Design review of an antibody Fv against an Anaerolineales carrier domain

A leucine on one helix, with a row of aspartates beside it, marks the site on the target, a carrier domain-containing protein from an Anaerolineales bacterium. All structures and binding effects described here are computed, and none is measured.

Target sequence: MSMQTVNMAQIQTTLLDVLSNLAPEKDLSLYESNTGIQEALDIDSFDYLNFLIELESLYGVAVPEADYDQLVTLDDVVDYLLDRL

Starting Fv: VH: QVQLKESGPGILQPSQTLSLTCSFSGFSDPSEIGAFSWIRQPSGKGLEWLAHIYQDDEKSYNPSLKSRLKISKDTSNNQVFLKITSVDTADTATYYCVQRRKAYWGQGTSVTVSS VL: DIVLTQSPGSLAVSLGQRATISCRASESLQLFSFNLLHWYQQKPGQPPKLLIYRASNRASGIPDRFSGSGSRTDFTLTINPVEADDVATYYCQQSYEDPYTFGAGTKLEIK

Here is the predicted structure of the unmutated complex.
């Protein structure tokens, strides 16, 4: 998986694509970005951890374990990336 | 306290290459350095974005100028660079280096392209 | 390219009154719950200074008489009350997509 160009307009598509690969049975058009990712997609902690690791790979942004508990919603993730990109 | 300072040639002739350097300091953690932009402003006119260089060294250019622009960085020496090839009088402007995360701006460096 | 249209181009406001500056985007600037529209103040001979980021958040050190509002395509910067130090040109800027673009600016004068 190649590193993607950091275009803010493309972040939405990229993040939703990653989530759809983790939860292919869910209709992401109904997902509200201020709700918890694990709860909304009914995914376990292993899948959620993989999502966070994928973010680090995609954007070249370090996401230390100490920060994981503040990354609950998609809004949290976007806010985190906007601060670091 | 983060500081950015641009330097450049001041005056150059048409067809030359404009080389700009942004020197930065004051980051407490290398991971906070982040992404940088070059933005220019002709005297009495608006602001024009030229390029970004991201933390992972990805680059993005204003498509109207892309063939003439090259952005790069040397984080070991705390510098960001911009080159603009084949300049003409339309490239006369104040050039700013901007750190994107906190919107820190340098004071700008004035560049005049005179025939 | 996303076009940002500022209005008015200039305005004159009495000290102590309210100034309102509009910025309209040619496309929505909404990224999830965020609106990627920012406001800058620029005085002659100085670099632009960030006032408001993501439509409504004041930057560090910015007094609360500066406020931003709006979403998607329609945004407003409000200065209330206007003080003499506020004489400047104000720009909106979007960071939703490359190339980043700026409005043409609004000059604020005291009448």

Binder residues carry HC or LC for the heavy or light chain, and all others belong to the target. Numbering runs sequentially along each chain and follows no antibody scheme. The parent sequence is the best design at the time of each trial.

At the start, that leucine, Leu82, touches LC Phe34, LC Leu36 and LC Arg54. The light chain's CDR-L1 loop covers Gln12, Val78 and their neighbours, while the heavy chain reaches Val6, Asp83 and Arg84.

Trial 1. LC Y100I is predicted to leave affinity about where the parent sequence has it. Neither tyrosine nor isoleucine at this CDR-L3 position makes lasting contact with the target, which probably explains the indifference. HC Tyr54 picks up a contact with Leu85, but the replacement is not kept.

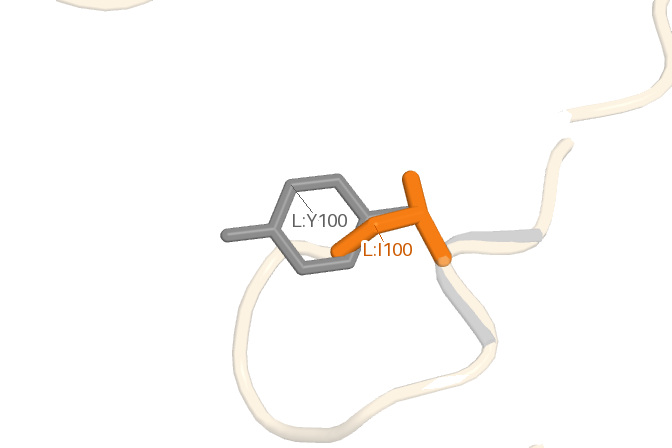
LC Y100I, with the old binder overlaid on the new pose, the old side chain gray and the new one orange; target residues, blue in close-ups, are too distant to appear. Throughout, dashed lines are the polar contacts of just the one model drawn; a bond that most other predictions lack is treated as absent in the text.

Trial 2. Predicted binding after LC F32Y/L36I/Y96E is far worse than that of the parent sequence. In the parent, LC Phe32 lies against Gln12, Leu74, Val78 and target Ser33, LC Leu36 covers Met8 and Leu82, and LC Tyr96 rests on Ala9. The variant has no reliable placement. Adding a hydroxyl and a charge at largely nonpolar contacts may be costly, but the replacements cannot be judged separately.

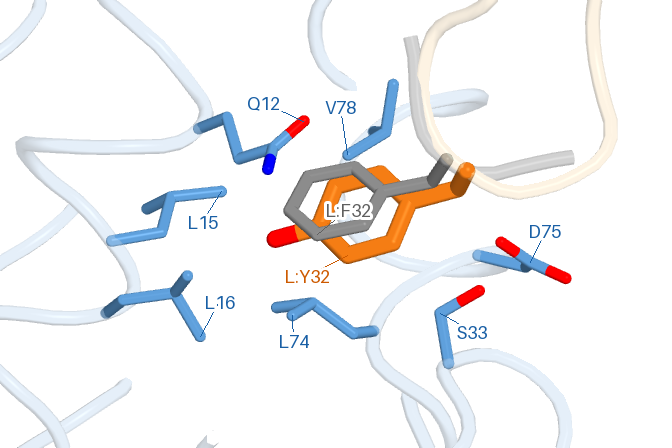
LC F32Y, overlaid on the earlier design's pose, with target Gln12, Leu15, Leu16, Leu74 and Val78.

Trial 3. HC R101H with LC F32N/S33H produces far looser modelled binding than the parent sequence. HC Arg101 in the parent contacts Arg84 and hydrogen-bonds to the Asp83 backbone, and LC Ser33 hydrogen-bonds to Asp75. The new contacts are too uncertain to read. Trading the LC Phe32 ring for a small polar amide is one plausible cause.

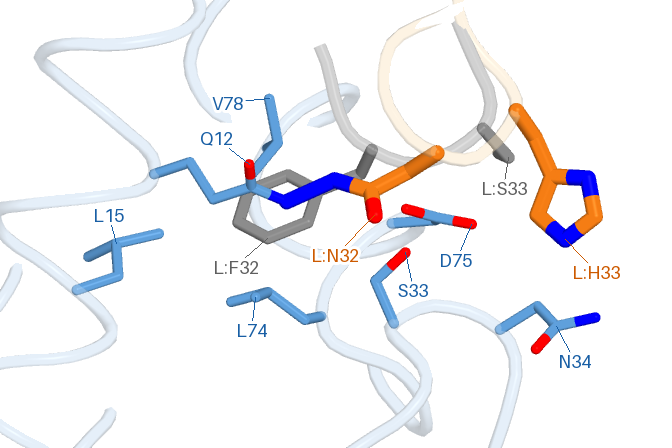
LC F32N/S33H with target Gln12, Leu74, Asp75 and Val78.

Trial 4. The binder bearing HC Y54K/D56G and LC F32W is predicted to underperform the parent sequence by a wide margin. It gives up HC Tyr54, which lies on Val6 and bonds to its backbone, and HC Asp56, which has no stable partner. No dependable complex emerges. Tryptophan may be too bulky beside Leu74 and Val78, though the heavy-chain changes could equally be responsible.

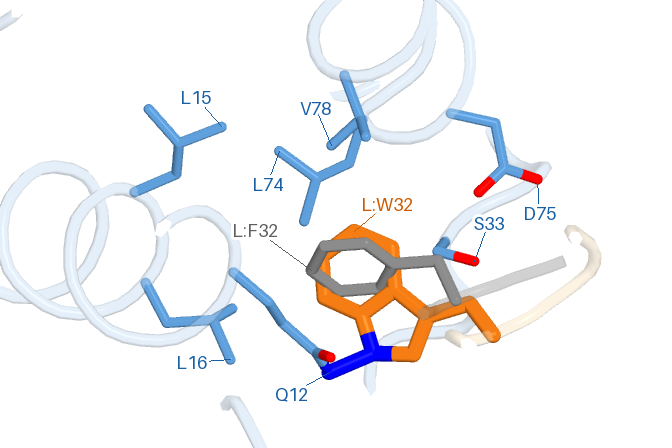
LC F32W with target Gln12, Leu15, Leu16, Leu74 and Val78.

Trial 5. HC Y54F with LC Y96A is predicted to reduce affinity relative to the parent sequence. The first replacement removes the hydroxyl available to the Val6 backbone, and the second removes the ring next to Ala9. Either loss could weaken the hold on the target's N-terminal stretch, but the variant's position is unresolved.

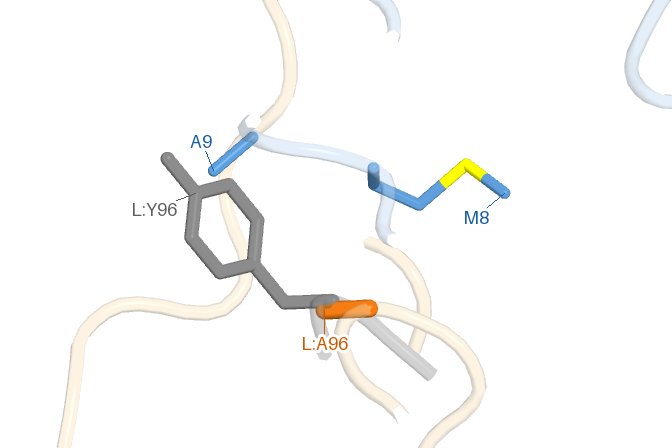
LC Y96A with target Met8 and Ala9.

Trial 6. After HC E58G and LC R54V/S95Q, computed binding is far worse than that of the parent sequence. In the parent, HC Glu58 only grazes Met3, Gln4 and Thr5, and LC Ser95 grazes Met8, whereas LC Arg54 forms a salt bridge with Asp79. Valine cannot supply that pairing, making it the leading suspect, although there is no trustworthy structure to check.

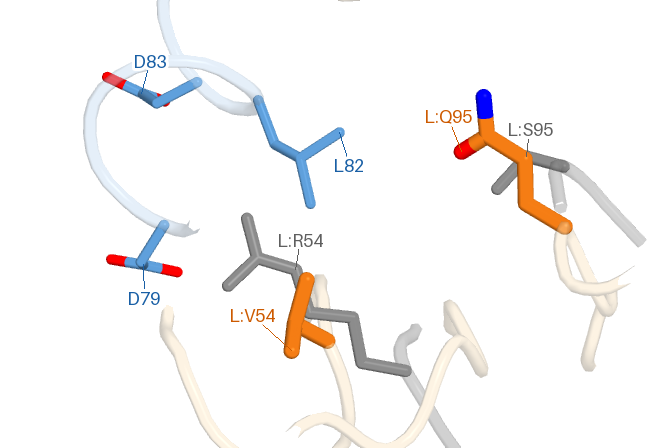
LC R54V/S95Q with target Asp79, Leu82 and Asp83.

Trial 7. LC F34R produces predicted binding roughly equivalent to that of the parent sequence. Phenylalanine lies across Asp75, Val78, Asp79 and Leu82. Arginine forms salt bridges with the aspartates but leaves the nonpolar residues, and LC Arg54 also loses Leu82. Charge pairing seems to offset lost packing, and the parent stays.

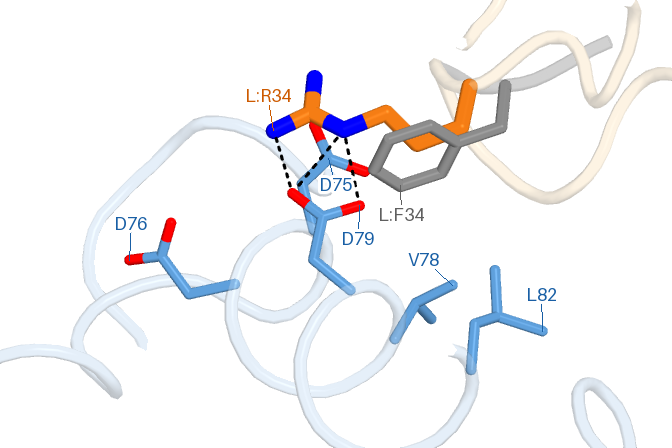
LC F34R with target Asp75, Val78, Asp79 and Leu82.

Trial 8. The binder bearing LC L31Y falls far short of the parent sequence in predicted binding. The original leucine sits against Gln12 and Val78, and this replacement alone leaves the complex without a credible arrangement. Tyrosine may bring its hydroxyl into a space that offers it no partner.

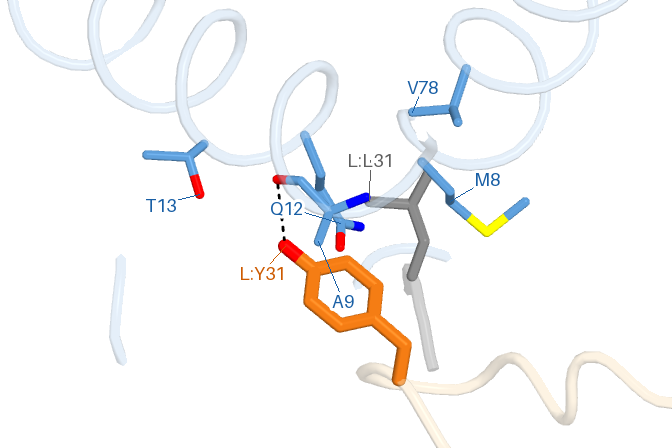
LC L31Y with target Met8, Ala9, Gln12 and Val78.

Trial 9. LC F34R/L36I/Y100R is predicted to enhance affinity greatly over the parent sequence. LC Arg34 pairs with Asp75 and Asp79, this time retaining Val78. LC Ile36 keeps Leu82 but releases Met8, and LC Arg100 just reaches Val6 and Leu85. LC Tyr96 loses its packing against Ala9, while the heavy chain engages further: HC Tyr54 meets Leu85, HC Asp56 meets Gly60, and HC Arg100 bonds to the Leu82 backbone. Since LC F34R alone is neutral, the gain appears to need at least one of its companions. This variant becomes the parent sequence.

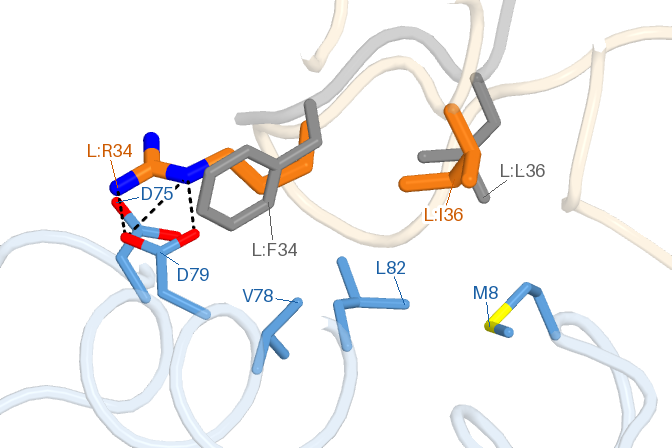
LC F34R/L36I with target Met8, Asp75, Val78, Asp79 and Leu82.

Trial 10. Modelled binding after LC S33D/S95H is worse than that of the parent sequence. LC Ser33 hydrogen-bonds to Asp75, whereas aspartate sets one negative charge beside another. LC His95 makes fuller contact with Met8, but LC Leu31 loses Met8 and Val78. Repulsion and this lost packing probably outweigh new heavy-chain contacts with Ala62, Asp83 and Arg84.

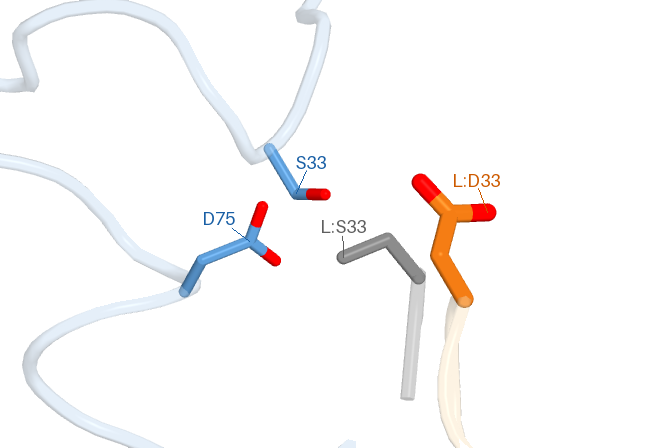
LC S33D with target Ser33 and Asp75.

Trial 11. HC R101Y with LC R34H produces looser predicted binding than the parent sequence. HC Tyr101 keeps Asp83 and escapes the like charge of Arg84, but no longer touches that residue. LC His34 stays on Val78 and exchanges the salt bridges for hydrogen bonds to Asp79 and the Asp75 backbone. A mostly neutral histidine may suit this acidic patch less well, though HC Arg100 also loses its hold on Leu85.

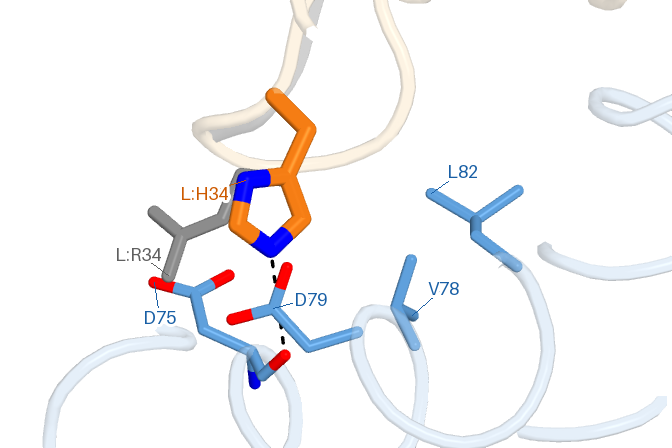
LC R34H with target Asp75, Val78, Asp79 and Leu82.

Trial 12. The binder bearing HC D56N/R101N and LC R34F is expected to perform far below the parent sequence. HC Asn56 still meets Gly60, but the short HC Asn101 scarcely reaches Asp83 and Arg84. LC Phe34 regains its original packing at the expense of the salt bridges. Removing arginines that face an aspartate-rich helix is a likely cause, with neither one isolated.

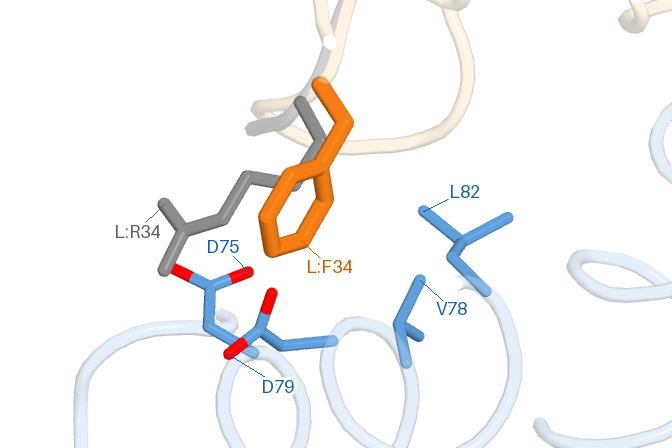
LC R34F with target Asp75, Val78, Asp79 and Leu82.

Trial 13. HC D56V/R100L with LC F32Y is predicted to reduce affinity sharply against the parent sequence. LC Phe32 nestles among Gln12, Leu15, Leu16, Leu74 and Val78, but tyrosine retains only Gln12. HC Leu100 loses the arginine's bonds to the Leu82 and Leu85 backbones, HC Val56 hardly meets Gly60, and the binder shifts. As in trial 2, the hydroxyl may be unwelcome among the leucines, but neither trial tests it alone.

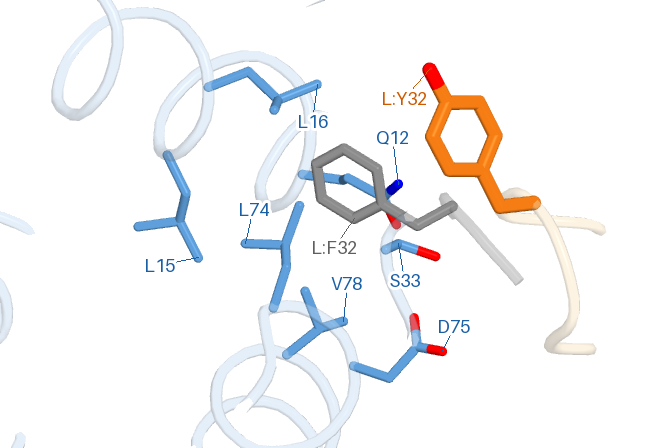
LC F32Y with target Gln12, Leu15, Leu16, Leu74 and Val78.

Trial 14. Predicted binding after LC L31F is better than that of the parent sequence. Phenylalanine keeps the leucine's contacts with Met8, Gln12 and Val78 and extends to Ile11 and Leu82, apparently filling the space between the helices more fully. LC Arg34 trades Val78 for Leu82 and loses its Asp75 salt bridge, while HC Gln55 bonds to the Ala62 backbone. The contrast with trial 8 points to tyrosine's hydroxyl as the trouble there, although the parents differ. LC L31F is carried forward.

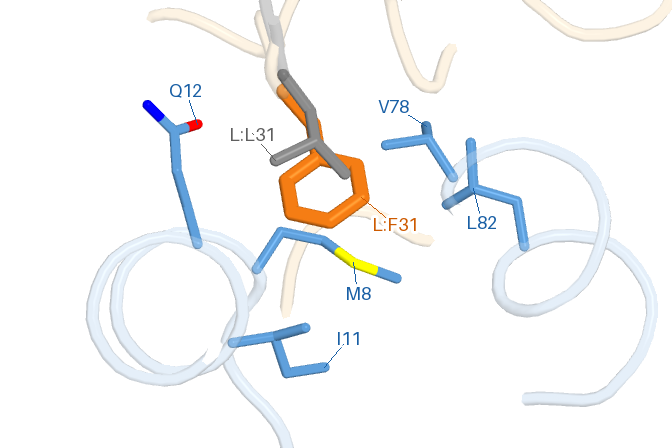
LC L31F with target Met8, Ile11, Gln12, Val78 and Leu82.

Trial 15. LC R54V/R100K produces looser computed binding than the parent sequence. LC Arg54 bridges to Asp79 and Asp83 and leans on Leu82, whereas valine only brushes Leu82. LC Arg100 bonds to the Leu85 backbone, whereas lysine finds no lasting partner. Both losses may contribute, and the result is consistent with trial 6.

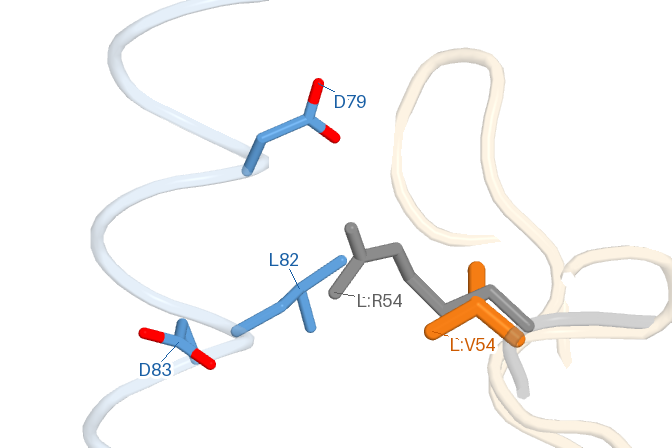
LC R54V with target Asp79, Leu82 and Asp83.

Trial 16. The binder bearing HC R101K is predicted to perform much like the parent sequence. Lysine gives up the packing against Asp83 and Arg84 and remains near the positive charge of Arg84. That packing therefore seems to contribute little. The arginine is retained.

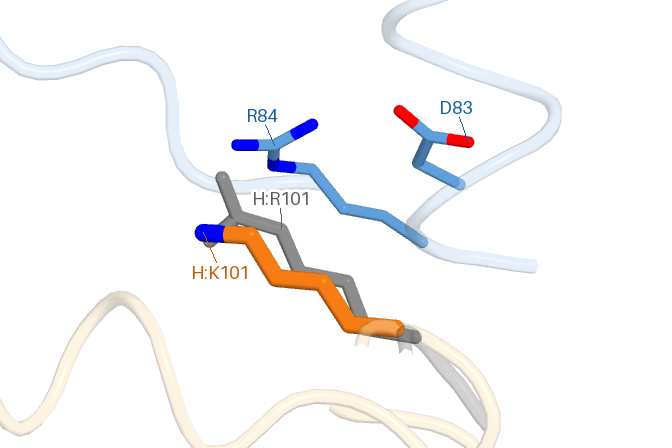
HC R101K with target Asp83 and Arg84.

Trial 17. HC A35W with LC R34K is predicted to lower affinity far below that of the parent sequence. Where alanine only skims Arg84, HC Trp35 bonds to its backbone and contacts Leu85. LC Lys34 keeps the Asp79 salt bridge but exchanges Asp75 for Val78. In CDR-H2, HC Tyr54, HC Gln55 and HC Asp56 lose Leu85, Ala62 and Gly60 respectively. The bulky tryptophan may displace that loop, though lysine could share the blame.

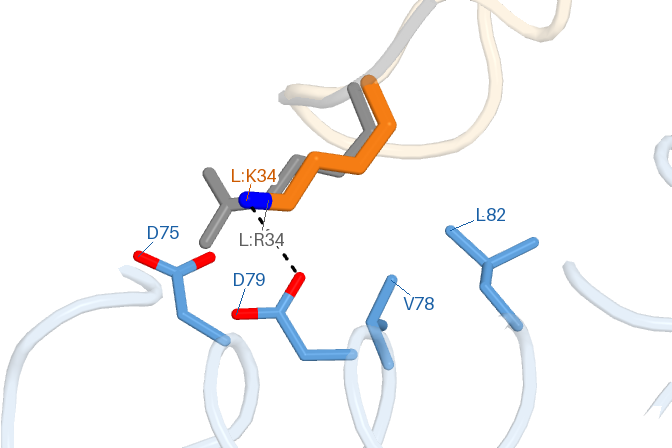
LC R34K with target Asp75, Val78, Asp79 and Leu82.

Trial 18. After HC K102E and LC I36V, predicted binding is better than that of the parent sequence. HC position 102 has no persistent target contact with either charge, and LC Val36 touches Leu82 as isoleucine does. LC Arg34 regains Val78, while HC Arg100 loses its bond to the Leu82 backbone. These contacts do not explain the gain. Both replacements are kept.

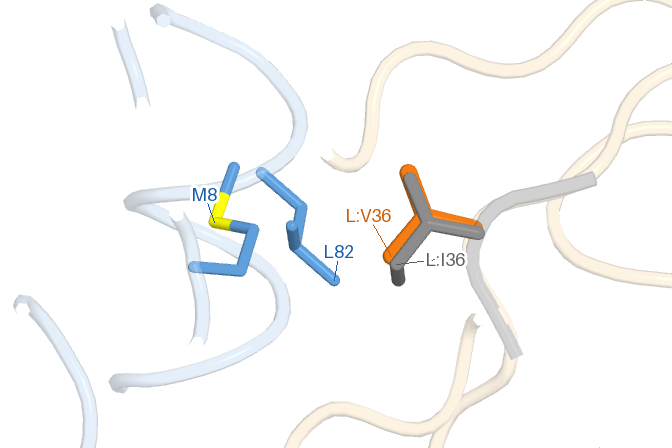
LC I36V with target Met8 and Leu82.

The design from trial 18 is the best overall and is predicted to bind far better than the start. It differs from the starting Fv by HC K102E and LC L31F/F34R/L36V/Y100R.

Final Fv: VH: QVQLKESGPGILQPSQTLSLTCSFSGFSDPSEIGAFSWIRQPSGKGLEWLAHIYQDDEKSYNPSLKSRLKISKDTSNNQVFLKITSVDTADTATYYCVQRREAYWGQGTSVTVSS VL: DIVLTQSPGSLAVSLGQRATISCRASESLQFFSRNVLHWYQQKPGQPPKLLIYRASNRASGIPDRFSGSGSRTDFTLTINPVEADDVATYYCQQSYEDPRTFGAGTKLEIK

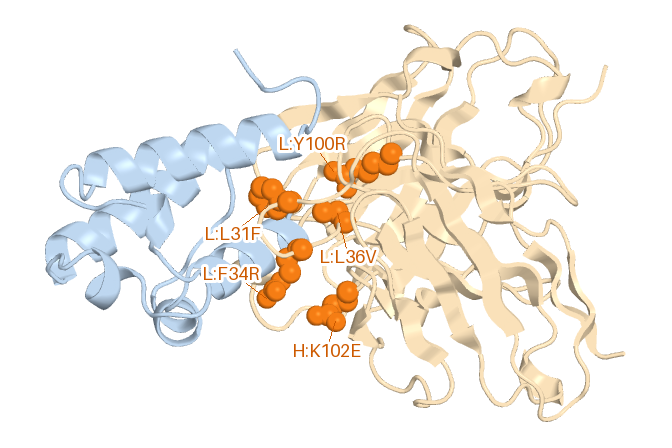
The final complex, with the target pale blue, the binder pale orange and side chains that differ from the start as orange spheres.

The predictions favor a nonpolar centre supplied by CDR-L1. Phenylalanine at LC 31 spans Met8, Ile11, Val78 and Leu82, and is the only replacement to improve the design alone. Phenylalanine at LC 32 covers Leu15, Leu16 and Leu74, and a compact aliphatic residue at LC 36 meets Leu82.

Along the acidic helix, they favor serine at LC 33 for Asp75, arginine at LC 34 for Asp79, and arginine at LC 54 for Asp79 and Asp83. The support for these comes from combined replacements. Around the rim, LC Arg100 bonds to the Leu85 backbone, HC Tyr54 covers Val6 and Leu85, and LC Tyr96 and LC Asp98 pair with the backbone of Met8 and Val6. HC 101 accepts arginine or lysine.

The clearest thing to avoid is tyrosine at LC 31. With less certainty, because the replacements come in groups, the predictions also disfavor polar or larger side chains at LC 32, a negative charge facing Asp75, a bulky residue at HC 35, and loss of the arginines at LC 34 and LC 54.